# Antibody Fv substitutions against ribonuclease P protein component

The target, ribonuclease P protein component from Microbacteriaceae: MLAKANRLVRADDYRRLVRRGHRVATPHAVVYIAHSDDLRSPRFGFIVAKTVGIAADRNLVRRRLKALSFMAMSGVPAGTEIVIRALPGSAQAGWDILRSEIWDVLSGGVTRK

The starting Fv, with its heavy chain (HC) and light chain (LC) each numbered sequentially: VH: EVQLVESGGGLVQPGGSLRLSCAASGFTFSSNNAHWVRQAPGKGLEWVGLISLKSGKTIYDPKFQDRATISADNSKNTAYLQMNSLRAEDTAVYYCARGRAAYMDYWGQGTLVTVSS VL: DIQMTQSPSSLSASVGDRVTITCRASRDISIWLNWYQQKPGKAPKVLIYYANALYEGVPSRFSGSGSGTDYTLTISSLQPEDFATYYCLQYQPNTYTFGQGTKVEIK

The predicted pose of the binder on its target:
């Protein structure tokens, strides 16, 4: 599970990432990437809005993105800050599609063997 | 004003050692990485290693791991590179650089180490 | 071990030319790639990070592109101050590997 130390929690951090972060879009997610002034472990935030679906769909997508971030974290440079916004269709895409999209952005080929 | 100044270069005999210093100012030293990068005359850049100034953890390019030691003294805002068993191919300008998560943004001017008899 | 191969090793160009430099990684390195510029006798300067993000203060004629294994630095209209050697750098978290460099010379 994604530890508390690896979470972005402040609204200001979410706004900064969405407003000024480096943007990488996939079919079912937008990934915003920035770096902090210090080299702490990577930190992740998640935006799963009502456009994704009903509460059950949103909870499912949120759990999947958290799990994928935990899995991908070892390939992400220290000091990196990441917000993942889920897009419409992400609840229906399934685990494997989300996994490949998020993995390609964060880890590339680091663990593909 | 961010500054990094390398020192300790000079002439060294084969089999000898170097110990370089990187004095830093103008930023919160302990919140960064310090990198060592070298460049042989007329050649490309070669990464030697880094130290996390927060944790003291070091990472090296494998070709240097057996003979290089990177350290820091945060009270002096200074990082160090020690290399042993020097050879002619270790002749290079040695740079230190401040590392952020995304890039190395500030570099020193470099110090030349010449390994020759 | 990741190998980074730049092409070409050198090129000659005129002021105003569009210049393209490529970098190929031996494995998928995603966005974790920089471009650096180095002028003779000087330390390198970062131009591009996250494969295509422009470092603050770098002129907009510089751009980065690519993902996976193939990356490109483009100078849309070469200026006199752009004659330099350019290096790509992969930095996925355990290792840092420079390409061998591309020297851009005046024609």
């Amino acid at each position: 599970m994604l530890a508390k130390a690896n979470r972005l929690v402040r609204a200001d951090d979410y706004r900064r990432l969405v407003r000024r972060g480096h943007r990488v879009a996939t079919p079912h997610a937008v990934v915003y990437i920035a770096h902090s002034d210090d080299l702490r472990s990577p930190r992740f935030g998640f935006i799963v809005a009502k456009t994704v679906g009903i509460a059950a769909d949103r909870n499912l997508v949120r759990r999947r993105l958290k799990a994928l971030s935990f899995m991908a974290m070892s390939g992400v440079p220290a000091g990196t800050e990441i917000v993942i916004r889920a897009l419409p269709g992400s609840a229906q895409a399934g685990w494997d599609i989300l996994r490949s999209e998020i993995w390609d952005v964060l880890s590339g080929g680091v663990t593909r063997k | 004003e961010v500054q990094l100044v390398e020192s300790g270069g000079g002439l060294v005999q084969p089999g000898g050692s170097l110990r370089l210093s990187c004095a830093a100012s103008g930023f919160t030293f302990s919140s960064n990485n310090a990198h060592w990068v070298r460049q042989a005359p007329g050649k490309g850049l070669e990464w030697v290693g880094l130290i996390s100034l927060k944790s003291g953890k070091t990472i090296y390019d494998p070709k240097f791991q057996d003979r290089a030691t990177i350290s820091a003294d945060n009270s002096k805002n200074t990082a160090y590179l020690q290399m042993n068993s020097l050879r002619a191919e270790d002749t290079a300008v040695y740079y230190c650089a401040r590392g952020r998560a995304a890039y190395m943004d500030y570099w020193g001017q470099g110090t030349l180490v010449t390994v020759s008899s | 071990d990741i190998q980074m191969t730049q092409s070409p090793s050198s090129l000659s160009a005129s002021v105003g030319d569009r210049v393209t430099i490529t970098c190929r990684a031996s494995r998928d390195i995603s966005i974790w790639l920089n471009w650096y510029q180095q002028k003779p006798g000087k330390a390198p300067k970062v131009l591009i990070y996250y494969a295509n993000a422009l470092y603050e203060g770098v002129p907009s004629r510089f751009s980065g592109s690519g993902s996976g294994t193939d990356y490109t630095l483009t100078i849309s209209s070469l200026q006199p101050e752009d004659f330099a050697t350019y290096y790509c750098l992969q930095y996925q978290p355990n290792t840092y590997t420079f390409g061998q460099g591309t020297k851009v010379e005046i024609k």

None of these binders has been made or tested; all structures and binding effects are predicted.

## The target's strands and neighboring loops

Carrying HC Ala102 to Leu and LC Tyr50 to Val, the binder is predicted to interact far more weakly than the reference, initially the starting Fv. In CDR-L2, Tyr50 lies against the target's His22, Ile33 and Ala34 and hydrogen-bonds to His22 and the Ala34 backbone. Valine reaches only His22. In CDR-H3, Leu102 keeps the contact with target His35 and adds Ala34, which probably cannot make up for the missing ring.

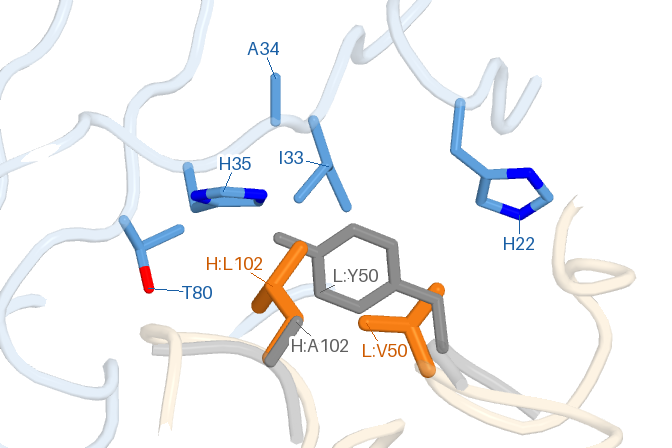
LC Tyr50 to Val and HC Ala102 to Leu near target His22, Ile33, Ala34 and His35, with old side chains gray, new ones orange and target residues blue. In every panel, a dashed line is a polar contact in that particular model; the text follows the consensus of the predictions, so the two can differ.

If LC Ala51 to Arg goes ahead, the reference is expected to be outperformed. This CDR-L2 alanine has no steady target contact, and arginine only grazes the target's Val24, too little to explain the gain. The variant becomes the reference.

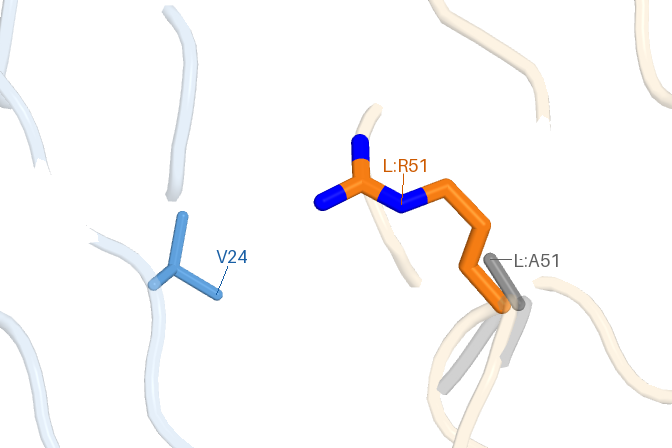
LC Ala51 to Arg beside target Val24.

Against the target, the form with HC Gly99 to Glu, HC Tyr103 to Val, LC Asn52 to Gly and LC Asn94 to Phe is predicted to perform far worse than the reference. HC Glu99 puts a negative charge near the target's Asp37. The other substitutions remove hydrogen bonds: HC Tyr103 to target His35, LC Asn52 to His22, and LC Asn94 to the Ala78 backbone. Repulsion and lost polar contacts may both contribute.

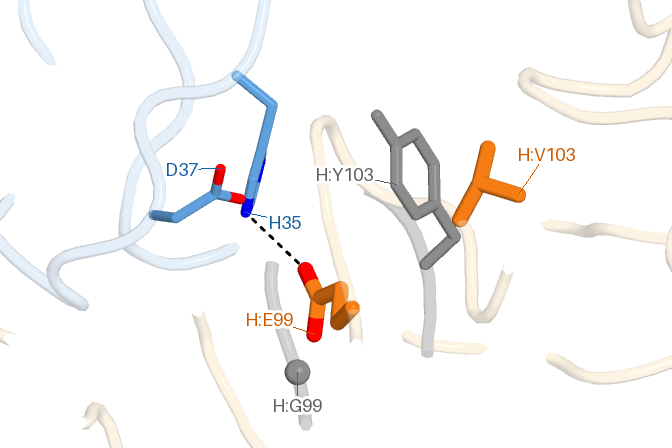
HC Gly99 to Glu and HC Tyr103 to Val with target His35 and Asp37.

Introduced into the reference, HC Ala101 to Leu and LC Pro93 to Lys produce a large predicted loss in binding. Leucine extends alanine's contacts with target His35 and Gly79 to Leu39 and Ala78. In CDR-L3, lysine trades proline's contact with target Gly75 for a hydrogen bond to the Ser74 backbone. Elsewhere, LC Asp28 loses its backbone bond to target Gly109, but the contacts offer no clear explanation for so large a drop.

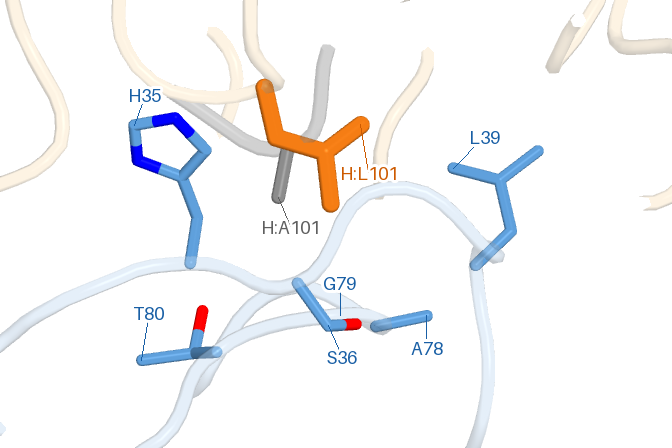
HC Ala101 to Leu among target His35, Leu39, Ala78 and Gly79.

## The light chain at the target's helix ends

Carrying HC Asn33 to Ser and LC Pro93 to Asn, the binder forms a stronger modelled interaction than the reference. Both positions lose contact: HC Ser33 only brushes target Leu39, and LC Asn93 no longer rests on Gly75. However, LC Trp32 gains a hydrogen bond to the target's Gly75 backbone, and LC Asp28 no longer sits near the like-charged target Asp104. The benefit may therefore be indirect. Both substitutions are carried forward.

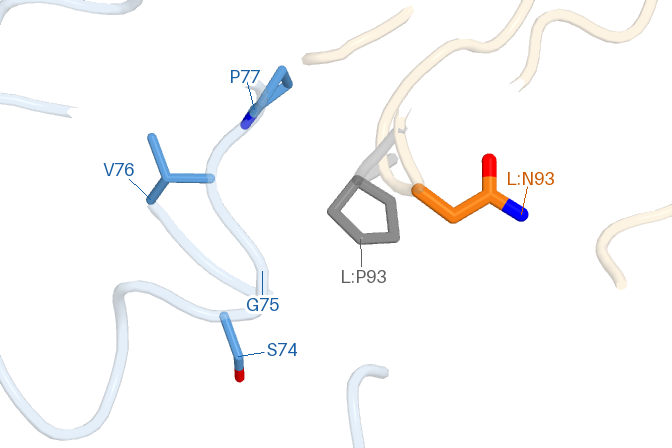
LC Pro93 to Asn beside target Ser74, Gly75, Val76 and Pro77.

If LC Ser30 to Gly goes ahead, the reference is expected to be roughly matched. This CDR-L1 serine hydrogen-bonds to the backbone of target Asp104 and Val105, which glycine only skims. Neighboring LC Ile31 now packs against Val105 and bonds to its backbone, plausibly compensating, although LC Trp32 and Gln92 lose their bonds to target Gly75. The reference stays.

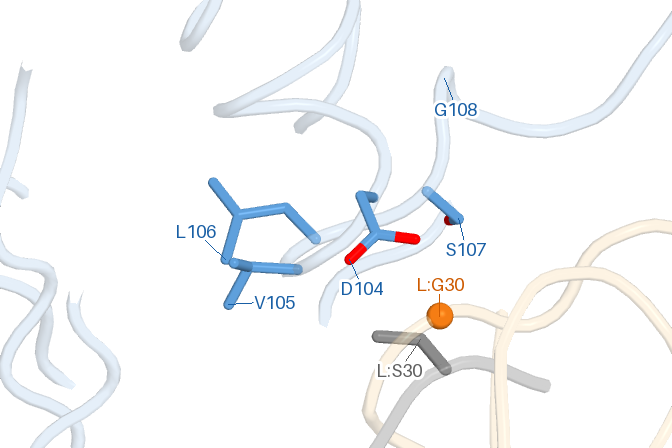
LC Ser30 to Gly along target Asp104 through Gly108.

Against the target, the form with HC Lys54 to Pro and LC Gln92 to Ser performs far worse than the reference in prediction. In CDR-H2, proline still touches target Asp38 but cannot keep lysine's salt bridge to it. In CDR-L3, glutamine hydrogen-bonds to the backbone of target Gly75 and Ser107, and serine seems too short to span them. Either loss could matter.

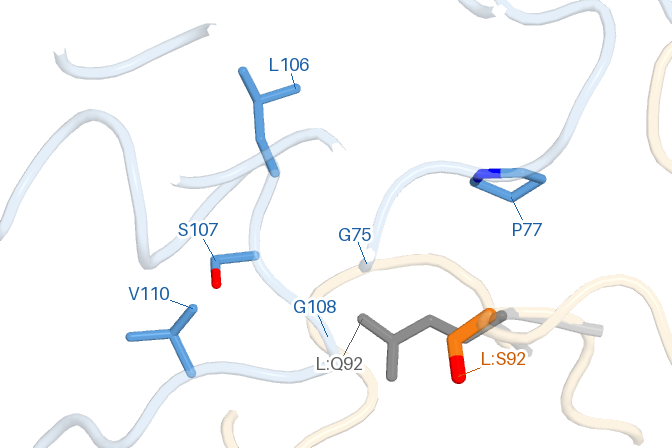
LC Gln92 to Ser near target Gly75, Pro77 and Ser107.

## The CDR3 loops and their neighbors

Introduced into the reference, HC Ala102 to Gly produces a predicted loss in binding. Without the methyl group, contact with target His35 becomes marginal, the pose shifts, and HC Ala101 leaves target Gly79. Alanine probably supplies a little packing and steadies CDR-H3, which glycine makes more flexible.

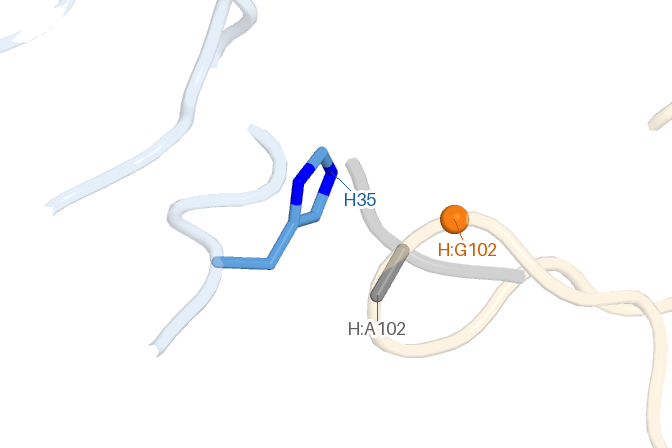
HC Ala102 to Gly beside target His35.

Carrying HC Ser31 to Asp, HC Leu50 to Asn, LC Tyr91 to Asn and LC Asn94 to Arg, the binder is predicted to interact more weakly than the reference. HC position 31 remains at the fringe of target Asp37 and Asp38. The asparagines give up the packing of HC Leu50 on target Leu39 and of LC Tyr91 on Pro77, suggesting that these nonpolar spots prefer hydrophobic partners. LC Arg94 also drops the bond to the target's Ala78 backbone.

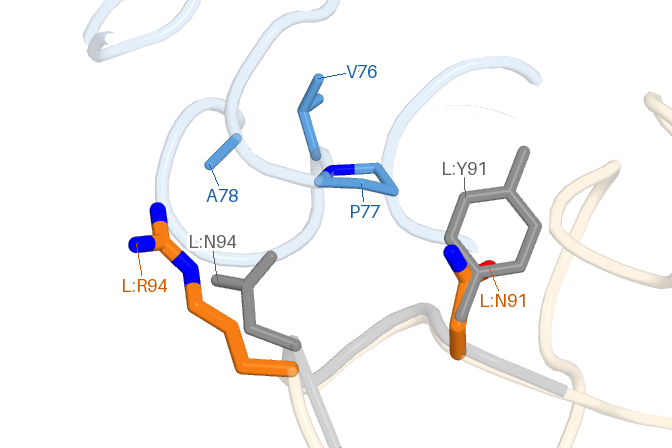
LC Asn94 to Arg and LC Tyr91 to Asn with target Val76, Pro77 and Ala78.

If HC Ser31 to Asn, LC Trp32 to Met, LC Gln92 to Tyr and LC Asn94 to Leu go ahead, the reference is expected to remain much the better binder. The variant cannot be placed reliably on the target, so its contacts are unknown. In the reference, LC Trp32 nestles among target Ile33, Val76, Pro77, Thr80 and Leu106 and bonds to the Gly75 and Leu106 backbone. Methionine lacks both the broad ring and its NH donor, making it a likely contributor, though the hydrogen-bonding side chains of LC Gln92 and Asn94 are replaced too.

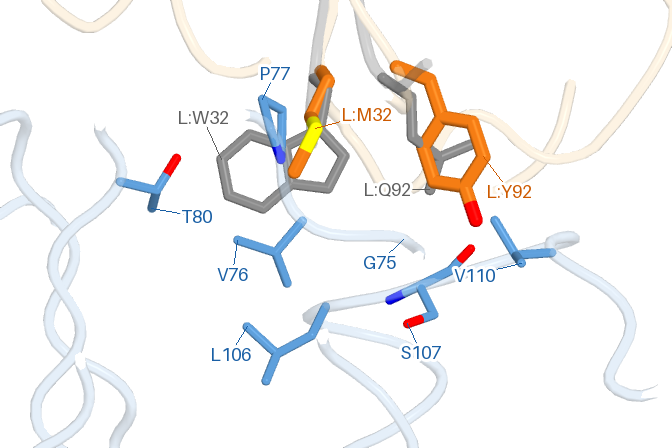
LC Trp32 to Met and LC Gln92 to Tyr, laid onto the earlier pose, near target Gly75, Pro77, Leu106 and Ser107.

Against the target, the form with HC Ala102 to Asp and LC Tyr50 to Gly is predicted to perform far worse than the reference. Aspartate still rests on target His35. Glycine makes a backbone hydrogen bond to target His22 but leaves Ile33 and Ala34 uncovered. As with valine, the missing tyrosine ring is a plausible cause, but HC position 102 changes in both variants.

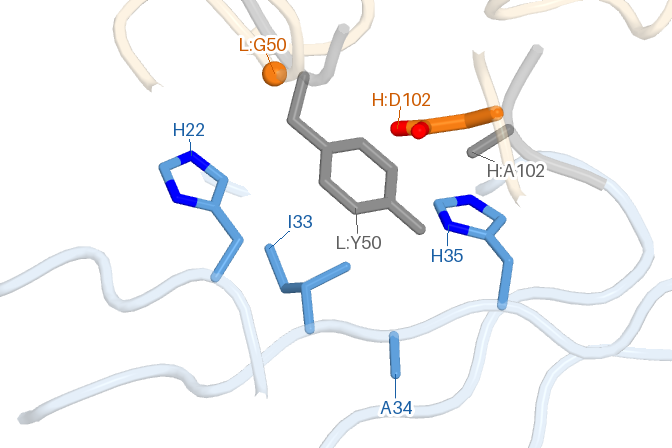
LC Tyr50 to Gly and HC Ala102 to Asp with target His22, Ile33, Ala34 and His35.

Introduced into the reference, LC Asp28 to Pro, LC Ser30 to Asp, LC Tyr50 to Asp and LC Asn94 to Asp produce a large computed loss in binding. The pose shifts. Asp30 forms a salt bridge with target Arg112, Asp50 hydrogen-bonds to His35, and Asp94 keeps the bond to the Ala78 backbone. These apparently cannot offset the loss of Tyr50's packing and of Asp28's hold on target Gly108 and Gly109. Proline has no backbone NH to donate, and it makes no steady contact here.

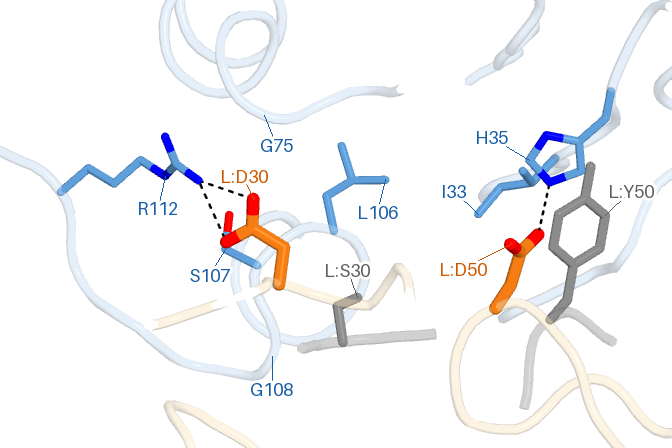
LC Ser30 to Asp and LC Tyr50 to Asp near target Ile33, His35, Ser107 and Arg112.

## Around target His35 and Asp37, and across CDR-L1

Carrying HC Asn32 to Ser, the binder forms a weaker modelled interaction than the reference. Both residues only graze target Asp37, so direct contacts do not explain the result. HC Ala101 loses target His35 and Gly79 while HC Ser52 gains contacts on the Asp37 to Leu39 loop, hinting that this CDR-H1 asparagine helps position nearby loops.

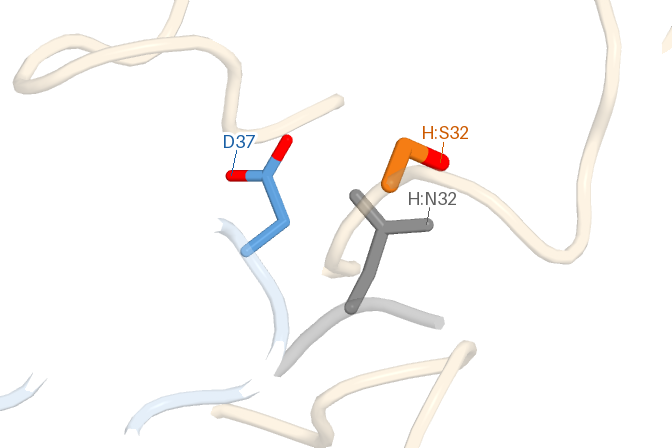
HC Asn32 to Ser beside target Asp37.

If HC Ser31 to Lys, HC Ala102 to Pro, HC Tyr103 to Thr and LC Tyr50 to Lys go ahead, the reference is expected to stay far ahead. HC Lys31 forms no salt bridge with nearby target Asp37. HC Pro102 keeps contact with target His35, but HC Thr103 loses it. LC Lys50 reaches target His22 and His35 while abandoning Ile33 and Ala34, suggesting that a flexible, charged chain poorly replaces a flat ring on these strands.

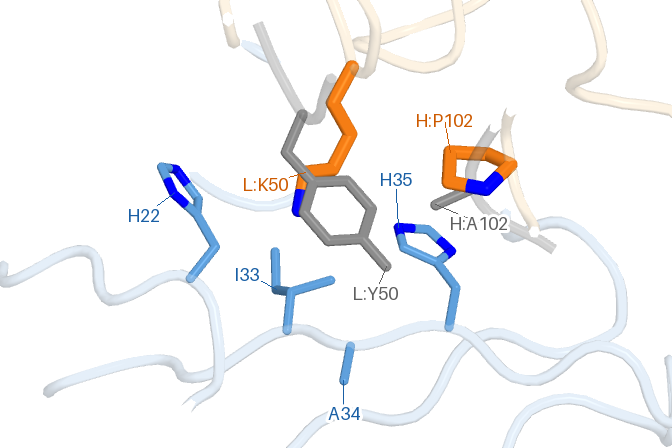
LC Tyr50 to Lys and HC Ala102 to Pro with target His22, Ile33, Ala34 and His35.

Against the target, the form with HC Ser31 to Asn, LC Ser30 to Phe, LC Trp32 to Met and LC Gln92 to Trp is predicted to perform far worse than the reference. No dependable pose emerges. Besides removing the LC Trp32 ring, it puts bulky aromatics where serine and glutamine bond to the target backbone, which may crowd the helix ends. Both variants lacking a reliable pose share LC Met32, HC Asn31 and an aromatic at LC position 92, so no one substitution can be blamed.

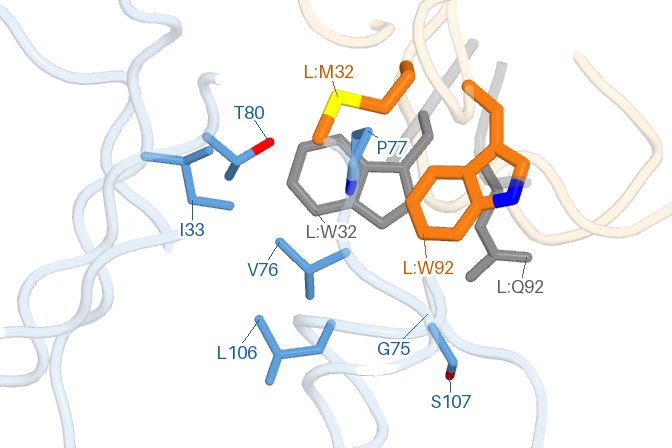
LC Gln92 to Trp and LC Trp32 to Met near target Ile33, Gly75, Pro77, Leu106 and Ser107.

Introduced into the reference, HC Ala34 to Ile, HC Ala101 to Lys, LC Ile29 to Val and LC Ser30 to Gly produce a predicted gain in binding. HC Ile34 makes no steady target contact, LC Val29 just reaches target Ser107, and LC Gly30 again gives up serine's hydrogen bonds. HC Lys101 exchanges alanine's packing for a hydrogen bond from its own backbone to target His35. The pose shifts: HC Ala102 and Tyr103 leave His35, while HC Ser52 and Ser55 bond to the backbone of target Asp37 and Asp38. Those bonds also appear in weaker variants, and Gly30 alone is neutral, so the source of the gain is unresolved. All four substitutions are kept.

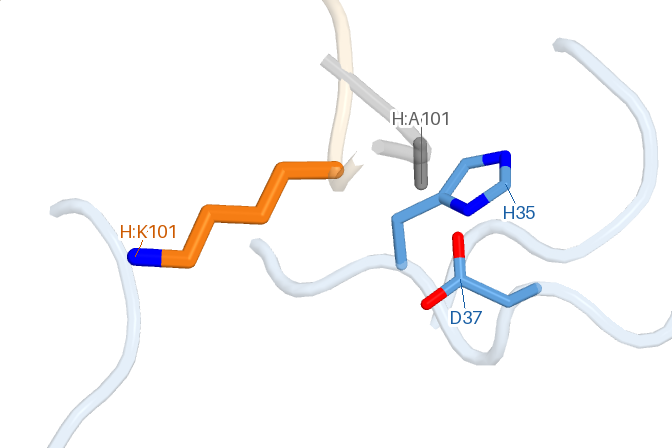
HC Ala101 to Lys near target His35 and Asp37, with the old binder laid onto the new pose.

## The interface as a whole

That last variant is the best overall, with a confidently modelled interface and far better predicted binding than the starting Fv. It carries HC Ser33, Ile34 and Lys101, and LC Val29, Gly30, Arg51 and Asn93.

Its sequence: VH: EVQLVESGGGLVQPGGSLRLSCAASGFTFSSNSIHWVRQAPGKGLEWVGLISLKSGKTIYDPKFQDRATISADNSKNTAYLQMNSLRAEDTAVYYCARGRKAYMDYWGQGTLVTVSS VL: DIQMTQSPSSLSASVGDRVTITCRASRDVGIWLNWYQQKPGKAPKVLIYYRNALYEGVPSRFSGSGSGTDYTLTISSLQPEDFATYYCLQYQNNTYTFGQGTKVEIK

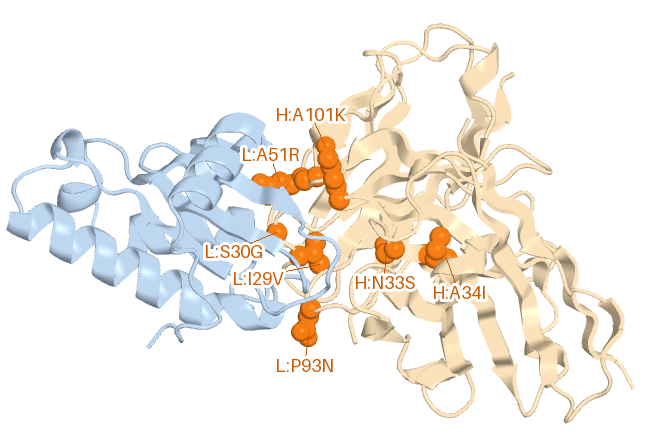
The final complex, target pale blue and binder pale orange, with side chains that differ from the start as orange spheres.

The predictions favor aromatic rings on the target's strands and around its Pro77: LC Trp32 among Ile33, Val76, Pro77, Thr80 and Leu106, LC Tyr50 over His22 and Ile33, and LC Tyr91 on Pro77. Every variant replacing one fares worse, though always alongside other substitutions. Hydrophobic residues also appear to suit target Leu39, met by HC Leu50 and Ile59, and Val105, met by LC Ile31.

Around these, the models favor polar residues that hydrogen-bond to the target, often to its backbone: LC Gln92, Asn93 and Asn94 at Ser107, Gly75 and Ala78, and HC Ser52 and Ser55 at Asp37 and Asp38. Arginine is favored at LC position 51, where it forms a salt bridge with target Asp104 in the final pose. LC position 30 tolerates serine or glycine.

The predictions argue against glycine at HC position 102 and serine at HC position 32, each tested alone. Less directly, they discourage an acid facing target Asp37, bulky aromatics at LC position 92, and trading aromatic packing for new polar contacts.